Biochemist: The target is the transcriptional regulator YqjI from Bacillota.

Target sequence: MKIQENLKRGMTELLILHLLKEDDMYGYQLTQELEKRSEGLFILKEGTMYPSLYRLIDKGMISDRKELIGKRRVRVYYHIEQAGIEYLDAIYGEYLSITEGIHKILNYTGE

Starting nanobody, numbered sequentially along the chain: QLQLVESGGGLVQAGGSLRLSCTASGSTTFMGWFRQGPGKEREFVAVISVQDGSTYYVDSVKGRFTISRDNAKNTLYLQMNSLKSEDTAVYYCAAIASSDGPEFYWGKGTRVTVSS

Predicted complex (target, then binder):
């Protein structure tokens, strides 16, 4: 059962922006950092991550730069923009609010 | 070495339709269509994850363009409807090879011209 996958799908942009706030990274590096920092609890396949990256680029939250690393091979690094930092703060605030609400429901005693 | 071959470009009147195709020579995890209009930088148009089928479209083409893929043929499609003059561009197929992840491979492009 992939319960972890269902719980993770809403958080991809938050986590990507958080990592990029620390340093520019390429796609494979992002997936490795997510797995490492979560101690294996958050595993995101690289191909699944890219639609989220292009949404963030389209909205001006991140940008990309290309480094040639071989014949016809380009490594793409992602960089968080100021709008992305502001968006990260907003979605983290929403996460905290939703998480608090969930905890109140789960811990409800009926008093 | 991943190779990408685009086809389907051409001259079309505004309001018309075209379908672009891109065949990849090997396995991919991610594919997409990008375009470069006259005097502009290359921009994404639509992207698809090969692994889970999720897609994203740039706002200017939502509702008009549909990205799809035939997994058995390693072929990516872009159905372009209700074409506008601002859709005039060279359209590029791009992909990430399954083995390397971080590297983009690009096709040579196919030209789409939308006349009024």
């Amino acid at each position: 059962m992939k319960i972890q996958e269902n719980l993770k799908r809403g958080m991809t942009e938050l986590l990507i922006l958080h990592l990029l706030k620390e340093d520019d990274m390429y796609g494979y590096q992002l997936t490795q950092e997510l797995e490492k920092r979560s101690e294996g609890l958050f595993i995101l396949k690289e191909g699944t991550m890219y639609p989220s990256l292009y949404r963030l680029i389209d909205k001006g939250m991140i940008s990309d730069r290309k480094e040639l690393i071989g014949k016809r091979r380009v490594r793409v690094y992602y960089h968080i923009e100021q709008a992305g930092i502001e968006y990260l703060d907003a979605i983290y605030g929403e996460y905290l609010s939703i998480t608090e609400g969930i905890h109140k429901i789960l811990n409800y005693t009926g008093e | 070495q991943l190779q990408l071959v685009e086809s389907g470009g051409g001259l079309v009147q505004a309001g018309g339709s075209l379908r672009l195709s891109c065949t990849a020579s090997g396995s991919t995890t991610f594919m997409g269509w990008f375009r470069q209009g006259p005097g502009k930088e290359r921009e994404f148009v639509a992207v698809i994850s090969v692994q889970d089928g999720s897609t994203y479209y740039v706002d200017s083409v939502k509702g008009r363009f549909t990205i799809s893929r035939d997994n058995a043929k390693n072929t990516l499609y872009l159905q372009m409807n209700s074409l506008k003059s601002e859709d005039t561009a060279v359209y590029y197929c791009a992909a990430i090879a399954s083995s390397d992840g971080p590297e983009f491979y690009w096709g040579k492009g196919t030209r789409v011209t939308v006349s009024s």

Structural biologist: The structures and the effects on binding are all computational predictions, not experimental measurements.

Biochemist: What does S49Q do to the nanobody?

Structural biologist: It ranks worse than the starting design. Serine hydrogen-bonds to the backbone of target G47 and rests against P51. With glutamine there is no reliable pose, perhaps because a longer side chain cannot fit so near the target backbone.

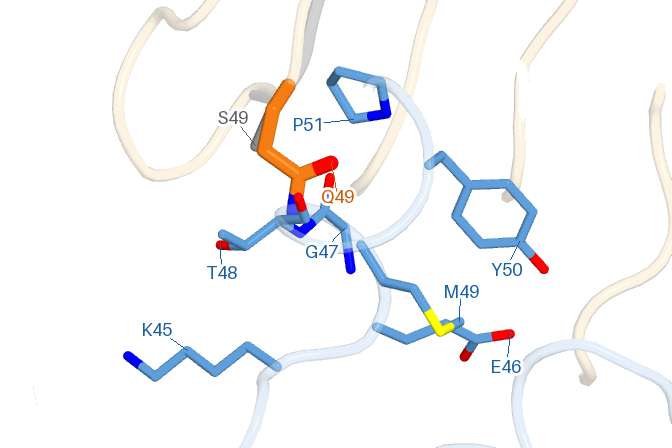
S49Q overlaid on the earlier pose near target G47, T48 and P51, with the old side chain gray, the new one orange and target residues blue. Each close-up shows one of several predicted models, with close polar atoms joined by dashes; the discussion ignores those that don't recur across predictions.

Biochemist: And Y105S?

Structural biologist: Computed binding goes down. Tyrosine lies against target R73, offering a broad face that serine lacks. That may be the loss, though the variant's placement is uncertain.

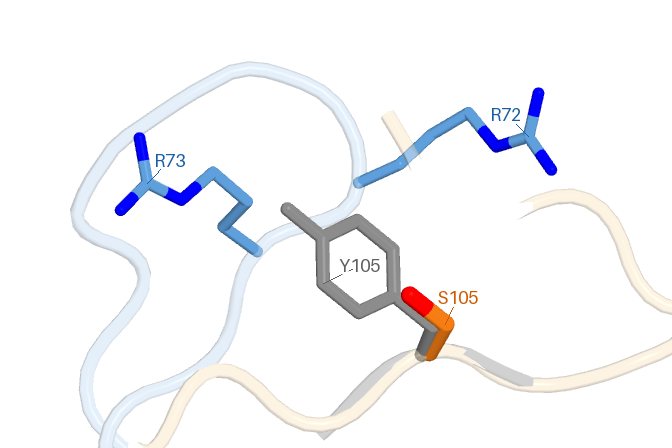
Y105S overlaid on the earlier pose, beside target R72 and R73.

Biochemist: How does G101H fare?

Structural biologist: It is favored by the calculation and becomes the incumbent, the design that subsequent mutations build on and are compared with. Glycine only grazes target E46, whereas histidine hydrogen-bonds to it and packs against Y28. A polar ring plausibly suits this pairing of acidic and aromatic neighbors.

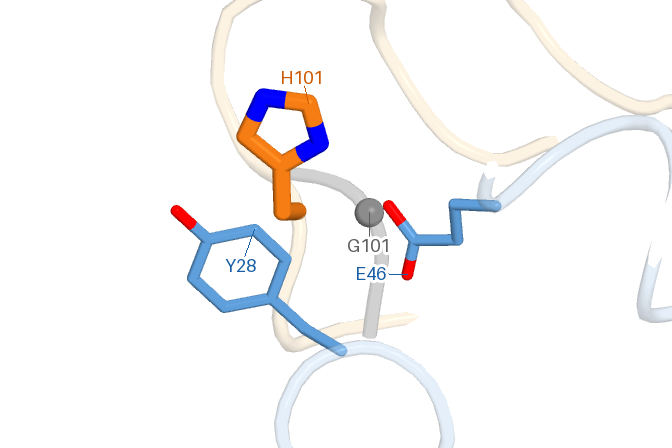
G101H with target Y28 and E46.

Biochemist: What about I96L?

Structural biologist: It ranks about the same, so isoleucine stays. Both isomers contact target Y50. Leucine also reaches target E46, and binder Q51 gains a hydrogen bond to the backbone of target T48, without evident benefit.

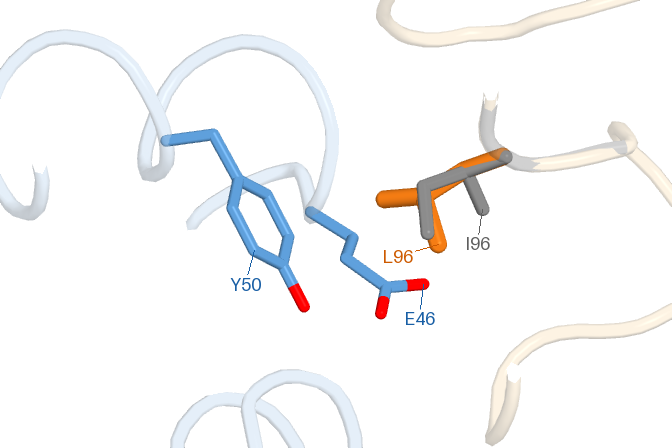
I96L with target E46 and Y50.

Biochemist: What happens with Y56F?

Structural biologist: The design is predicted to bind more weakly. The ring still meets target Y54, R55 and D58, but the hydrogen bond to D58 and the contact with P51 disappear. Tyrosine's hydroxyl, a good partner for a carboxylate, seems to matter.

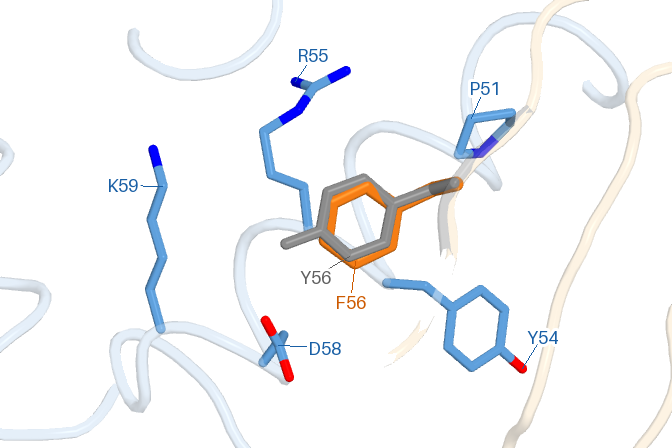
Y56F with target P51, Y54, R55 and D58.

Biochemist: And H101L?

Structural biologist: The calculation disfavors it. Histidine touches target Y28 and hydrogen-bonds to E46, while leucine's side chain cannot form such a bond. The modeled arrangement is too uncertain to confirm that explanation.

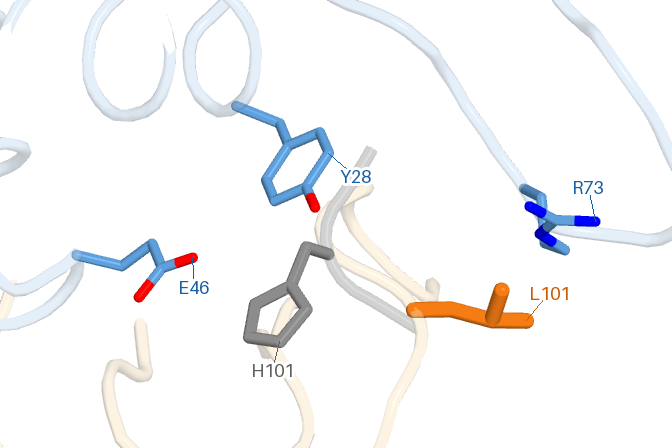
H101L with target Y28, E46 and R73.

Biochemist: Where does D52R rank?

Structural biologist: Far worse than the incumbent. Aspartate sits against target T48, and the arginine design has no dependable pose. Size and charge change together, so either could be responsible.

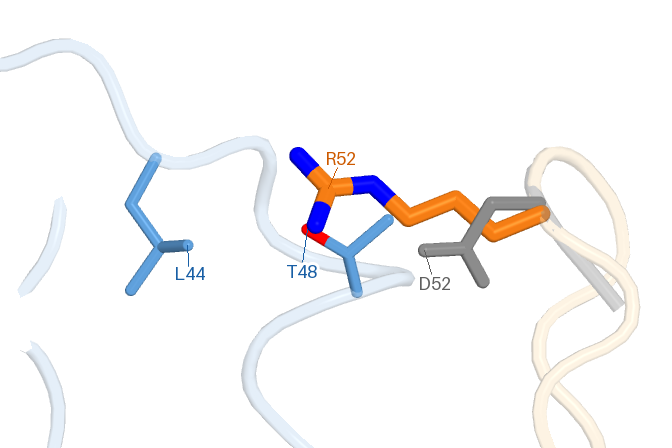
D52R overlaid on the earlier pose, near target L44 and T48.

Biochemist: What does F104V do?

Structural biologist: Computed binding drops sharply. Phenylalanine nestles against target Y50, V74 and V76 while its backbone hydrogen-bonds to that of V74. The variant cannot be placed with confidence; valine is probably too short to span this patch between helix and strand.

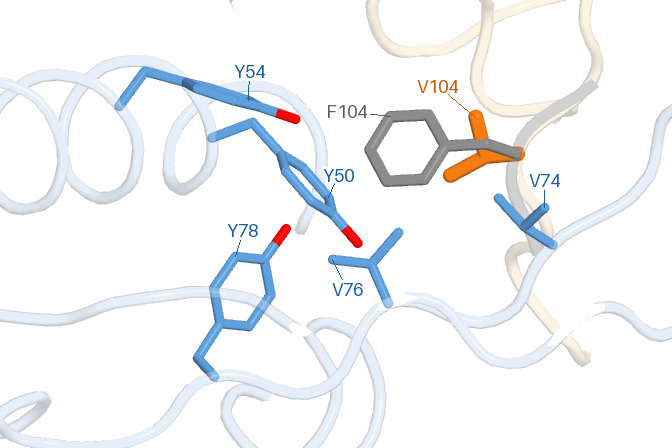
F104V overlaid on the earlier pose, with target Y50, V74 and V76.

Biochemist: How about E103V?

Structural biologist: It is predicted to bind more tightly and joins G101H in the incumbent. Glutamate forms salt bridges with target R73 and R75 and touches I69 and V74; valine keeps only I69. Those contacts don't explain the gain, although exposed salt bridges often barely repay the cost of stripping water from their charges.

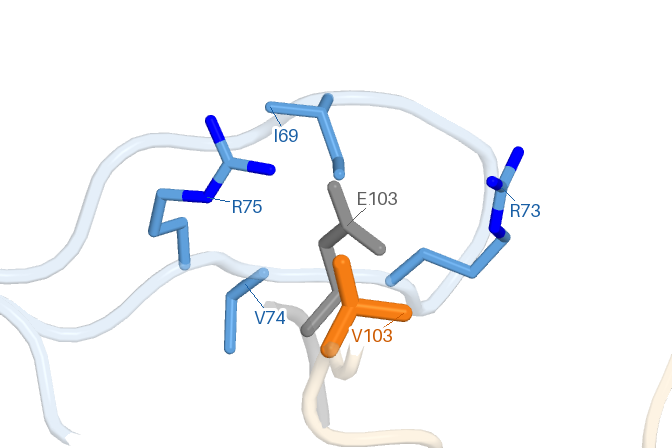
E103V with target I69, R73, V74 and R75.

Biochemist: And H101P on that background?

Structural biologist: It ranks worse. Histidine has no consistent target contact in this incumbent's model. Proline meets target Y28, but binder V47 loses touch with target P51. Proline's constrained backbone may shift how the nanobody sits.

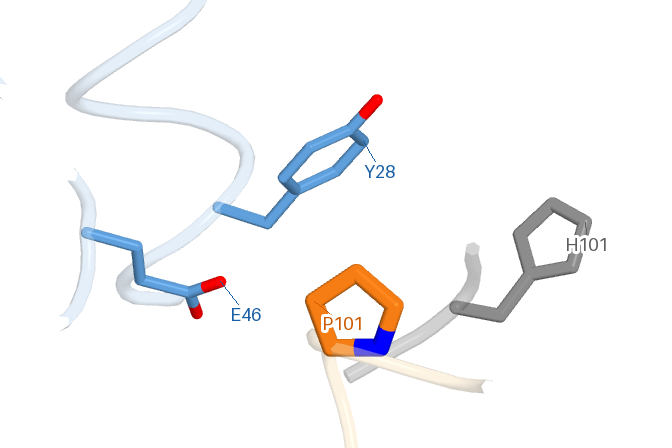
H101P near target Y28 and E46, with the old binder overlaid on the new pose.

Biochemist: What comes of D52Y?

Structural biologist: It is strongly disfavored by the calculation. Aspartate here both touches and hydrogen-bonds to target T48, while tyrosine yields no trustworthy pose. Since neutral tyrosine and positive arginine both fare badly, added bulk or loss of the carboxylate is a likelier cause than positive charge alone.

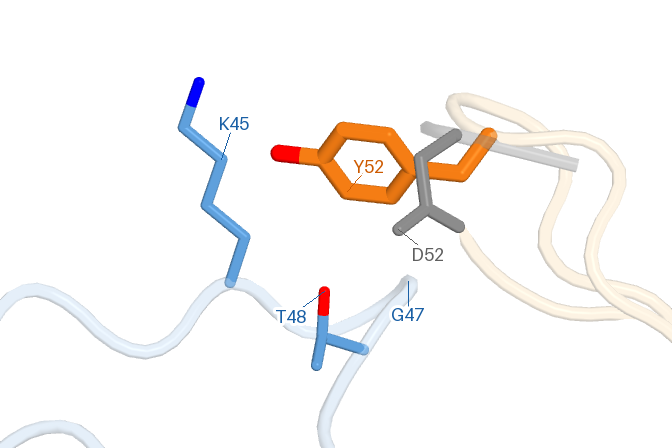
D52Y with target K45, G47 and T48.

Biochemist: What about V47M?

Structural biologist: Computed binding falls. Methionine keeps valine's contacts with target P51 and Y54 and adds Y50. However, binder F30, F44 and Q51 lose contact with target Y54, D58 and K45, respectively, suggesting that the longer side chain disturbs the surrounding fit.

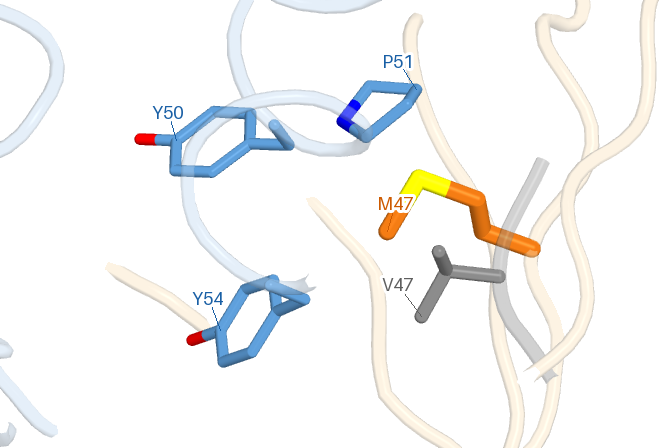
V47M with target Y50, P51 and Y54.

Biochemist: How does P102G compare?

Structural biologist: It ranks far better and is carried forward. Proline has no stable contact in the incumbent, whereas glycine's backbone hydrogen-bonds to target E46. Glycine supplies the amide hydrogen that proline lacks, and its flexibility may let the loop settle. Elsewhere, binder Y105 gains a hydrogen bond to target R73, while binder D52 and W106 lose theirs to target T48 and R72.

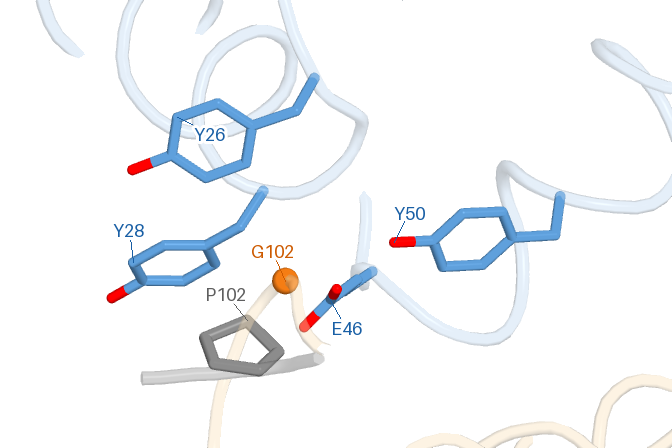
P102G with target Y26, Y28, E46 and Y50.

Biochemist: And S49H?

Structural biologist: That design is predicted to bind much more weakly. Serine now hydrogen-bonds to target T48 and the backbones of G47 and T48, and touches P51. Histidine keeps the T48 bonds and packs against G47 and T48, but loses the G47 bond and the P51 contact. Binder Q51 and D52 lose contacts too. As with glutamine, crowding seems likely.

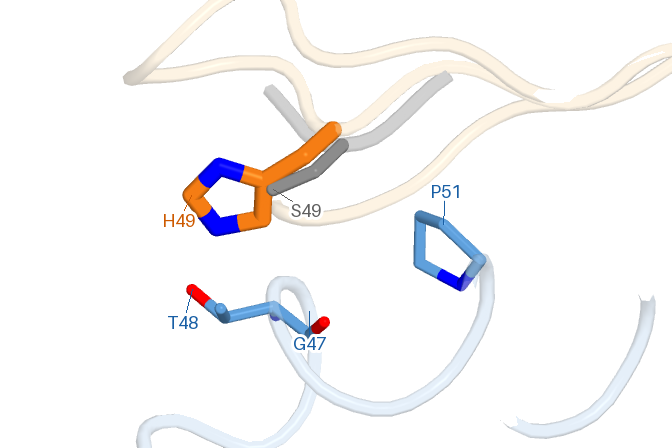
S49H with target G47, T48 and P51.

Biochemist: What is the effect of G102E?

Structural biologist: Computed binding goes down steeply. Glutamate packs against target Y26 and R75, making a hydrogen bond and a salt bridge, and binder W106 regains its bond to target R72. But the backbone bond to target E46 is gone, as are binder F30's contact with target P51 and the bonds from binder S49 and Y105 to the target's T48 and R73 side chains. The loop apparently fits best with glycine.

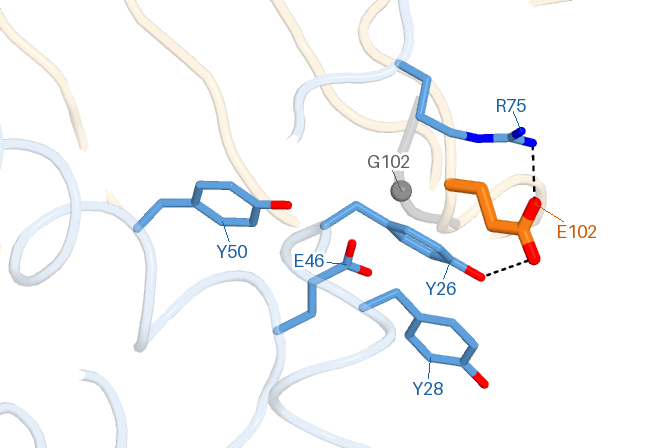
G102E with target Y26, E46 and R75.

Biochemist: How about V103I?

Structural biologist: The ranking is essentially unchanged, and valine stays. Valine now touches target I69 and R73; isoleucine touches only R73, and binder Y105 loses its hydrogen bond to that arginine. Either branched hydrophobic residue seems acceptable.

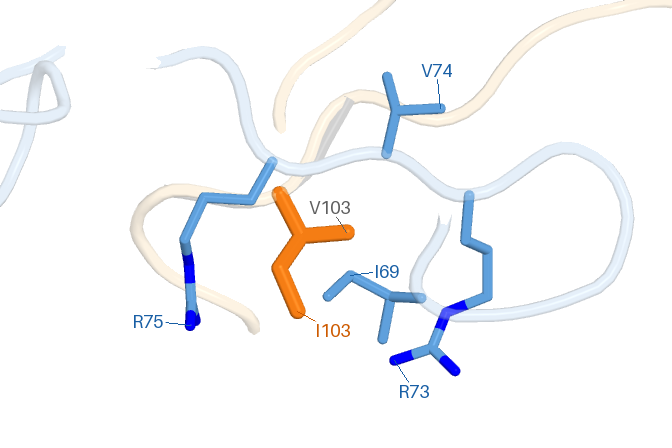
V103I with target I69 and R73.

Biochemist: And T29E?

Structural biologist: Computed binding holds about level, so the incumbent stands. Threonine only brushes target G47. Glutamate brings a like charge near target E46, and binder S49 loses its hydrogen bonds to target T48. The contacts don't explain why this costs so little.

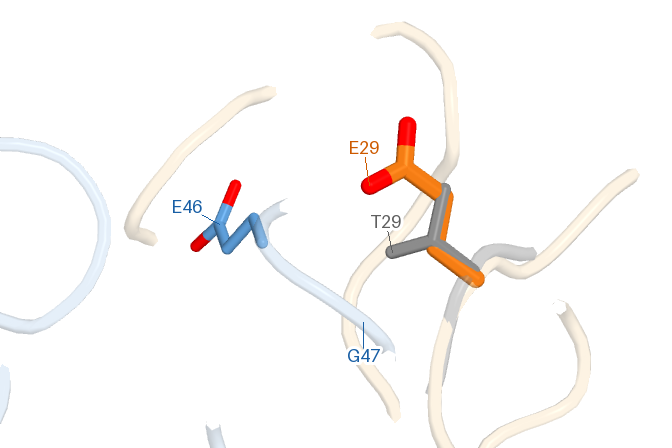
T29E with target E46 and G47.

Biochemist: Which design ranks best overall?

Structural biologist: The one combining G101H, P102G and E103V. It ranks far better than the start, and its interface is confidently modeled.

Its sequence: QLQLVESGGGLVQAGGSLRLSCTASGSTTFMGWFRQGPGKEREFVAVISVQDGSTYYVDSVKGRFTISRDNAKNTLYLQMNSLKSEDTAVYYCAAIASSDHGVFYWGKGTRVTVSS

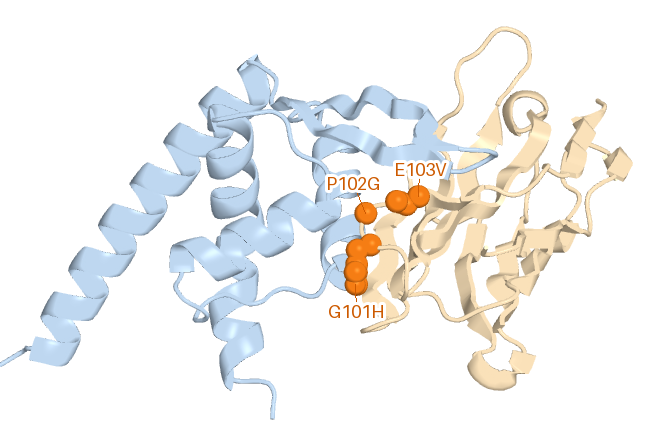
The whole final complex, with the target pale blue, the binder pale orange and the changes G101H, P102G and E103V as orange spheres.

Biochemist: So what does this target want from a binder?

Structural biologist: The predictions favor hydrophobic cover for the target helix bearing Y50, P51 and Y54, supplied by binder F30, F34, F44, V47 and I96. They favor a large aromatic at binder 104 reaching from target Y50 to V74 and V76, tyrosine at 56 to bond with target D58, and tyrosine at 105 against target R73. Near target G47 and T48, small polar residues do best, namely binder S49 and D52, alongside Q51.

In the binder's long loop, the preference is for histidine at 101 and glycine at 102, both able to bond with target E46, followed by valine or isoleucine at 103. The calculations argue against bulk at binder 49 or 52, a longer side chain at 47, small residues at 104 or 105, and proline at 101 or 102. They also disfavor glutamate at 102 or 103, even though it forms salt bridges with the target.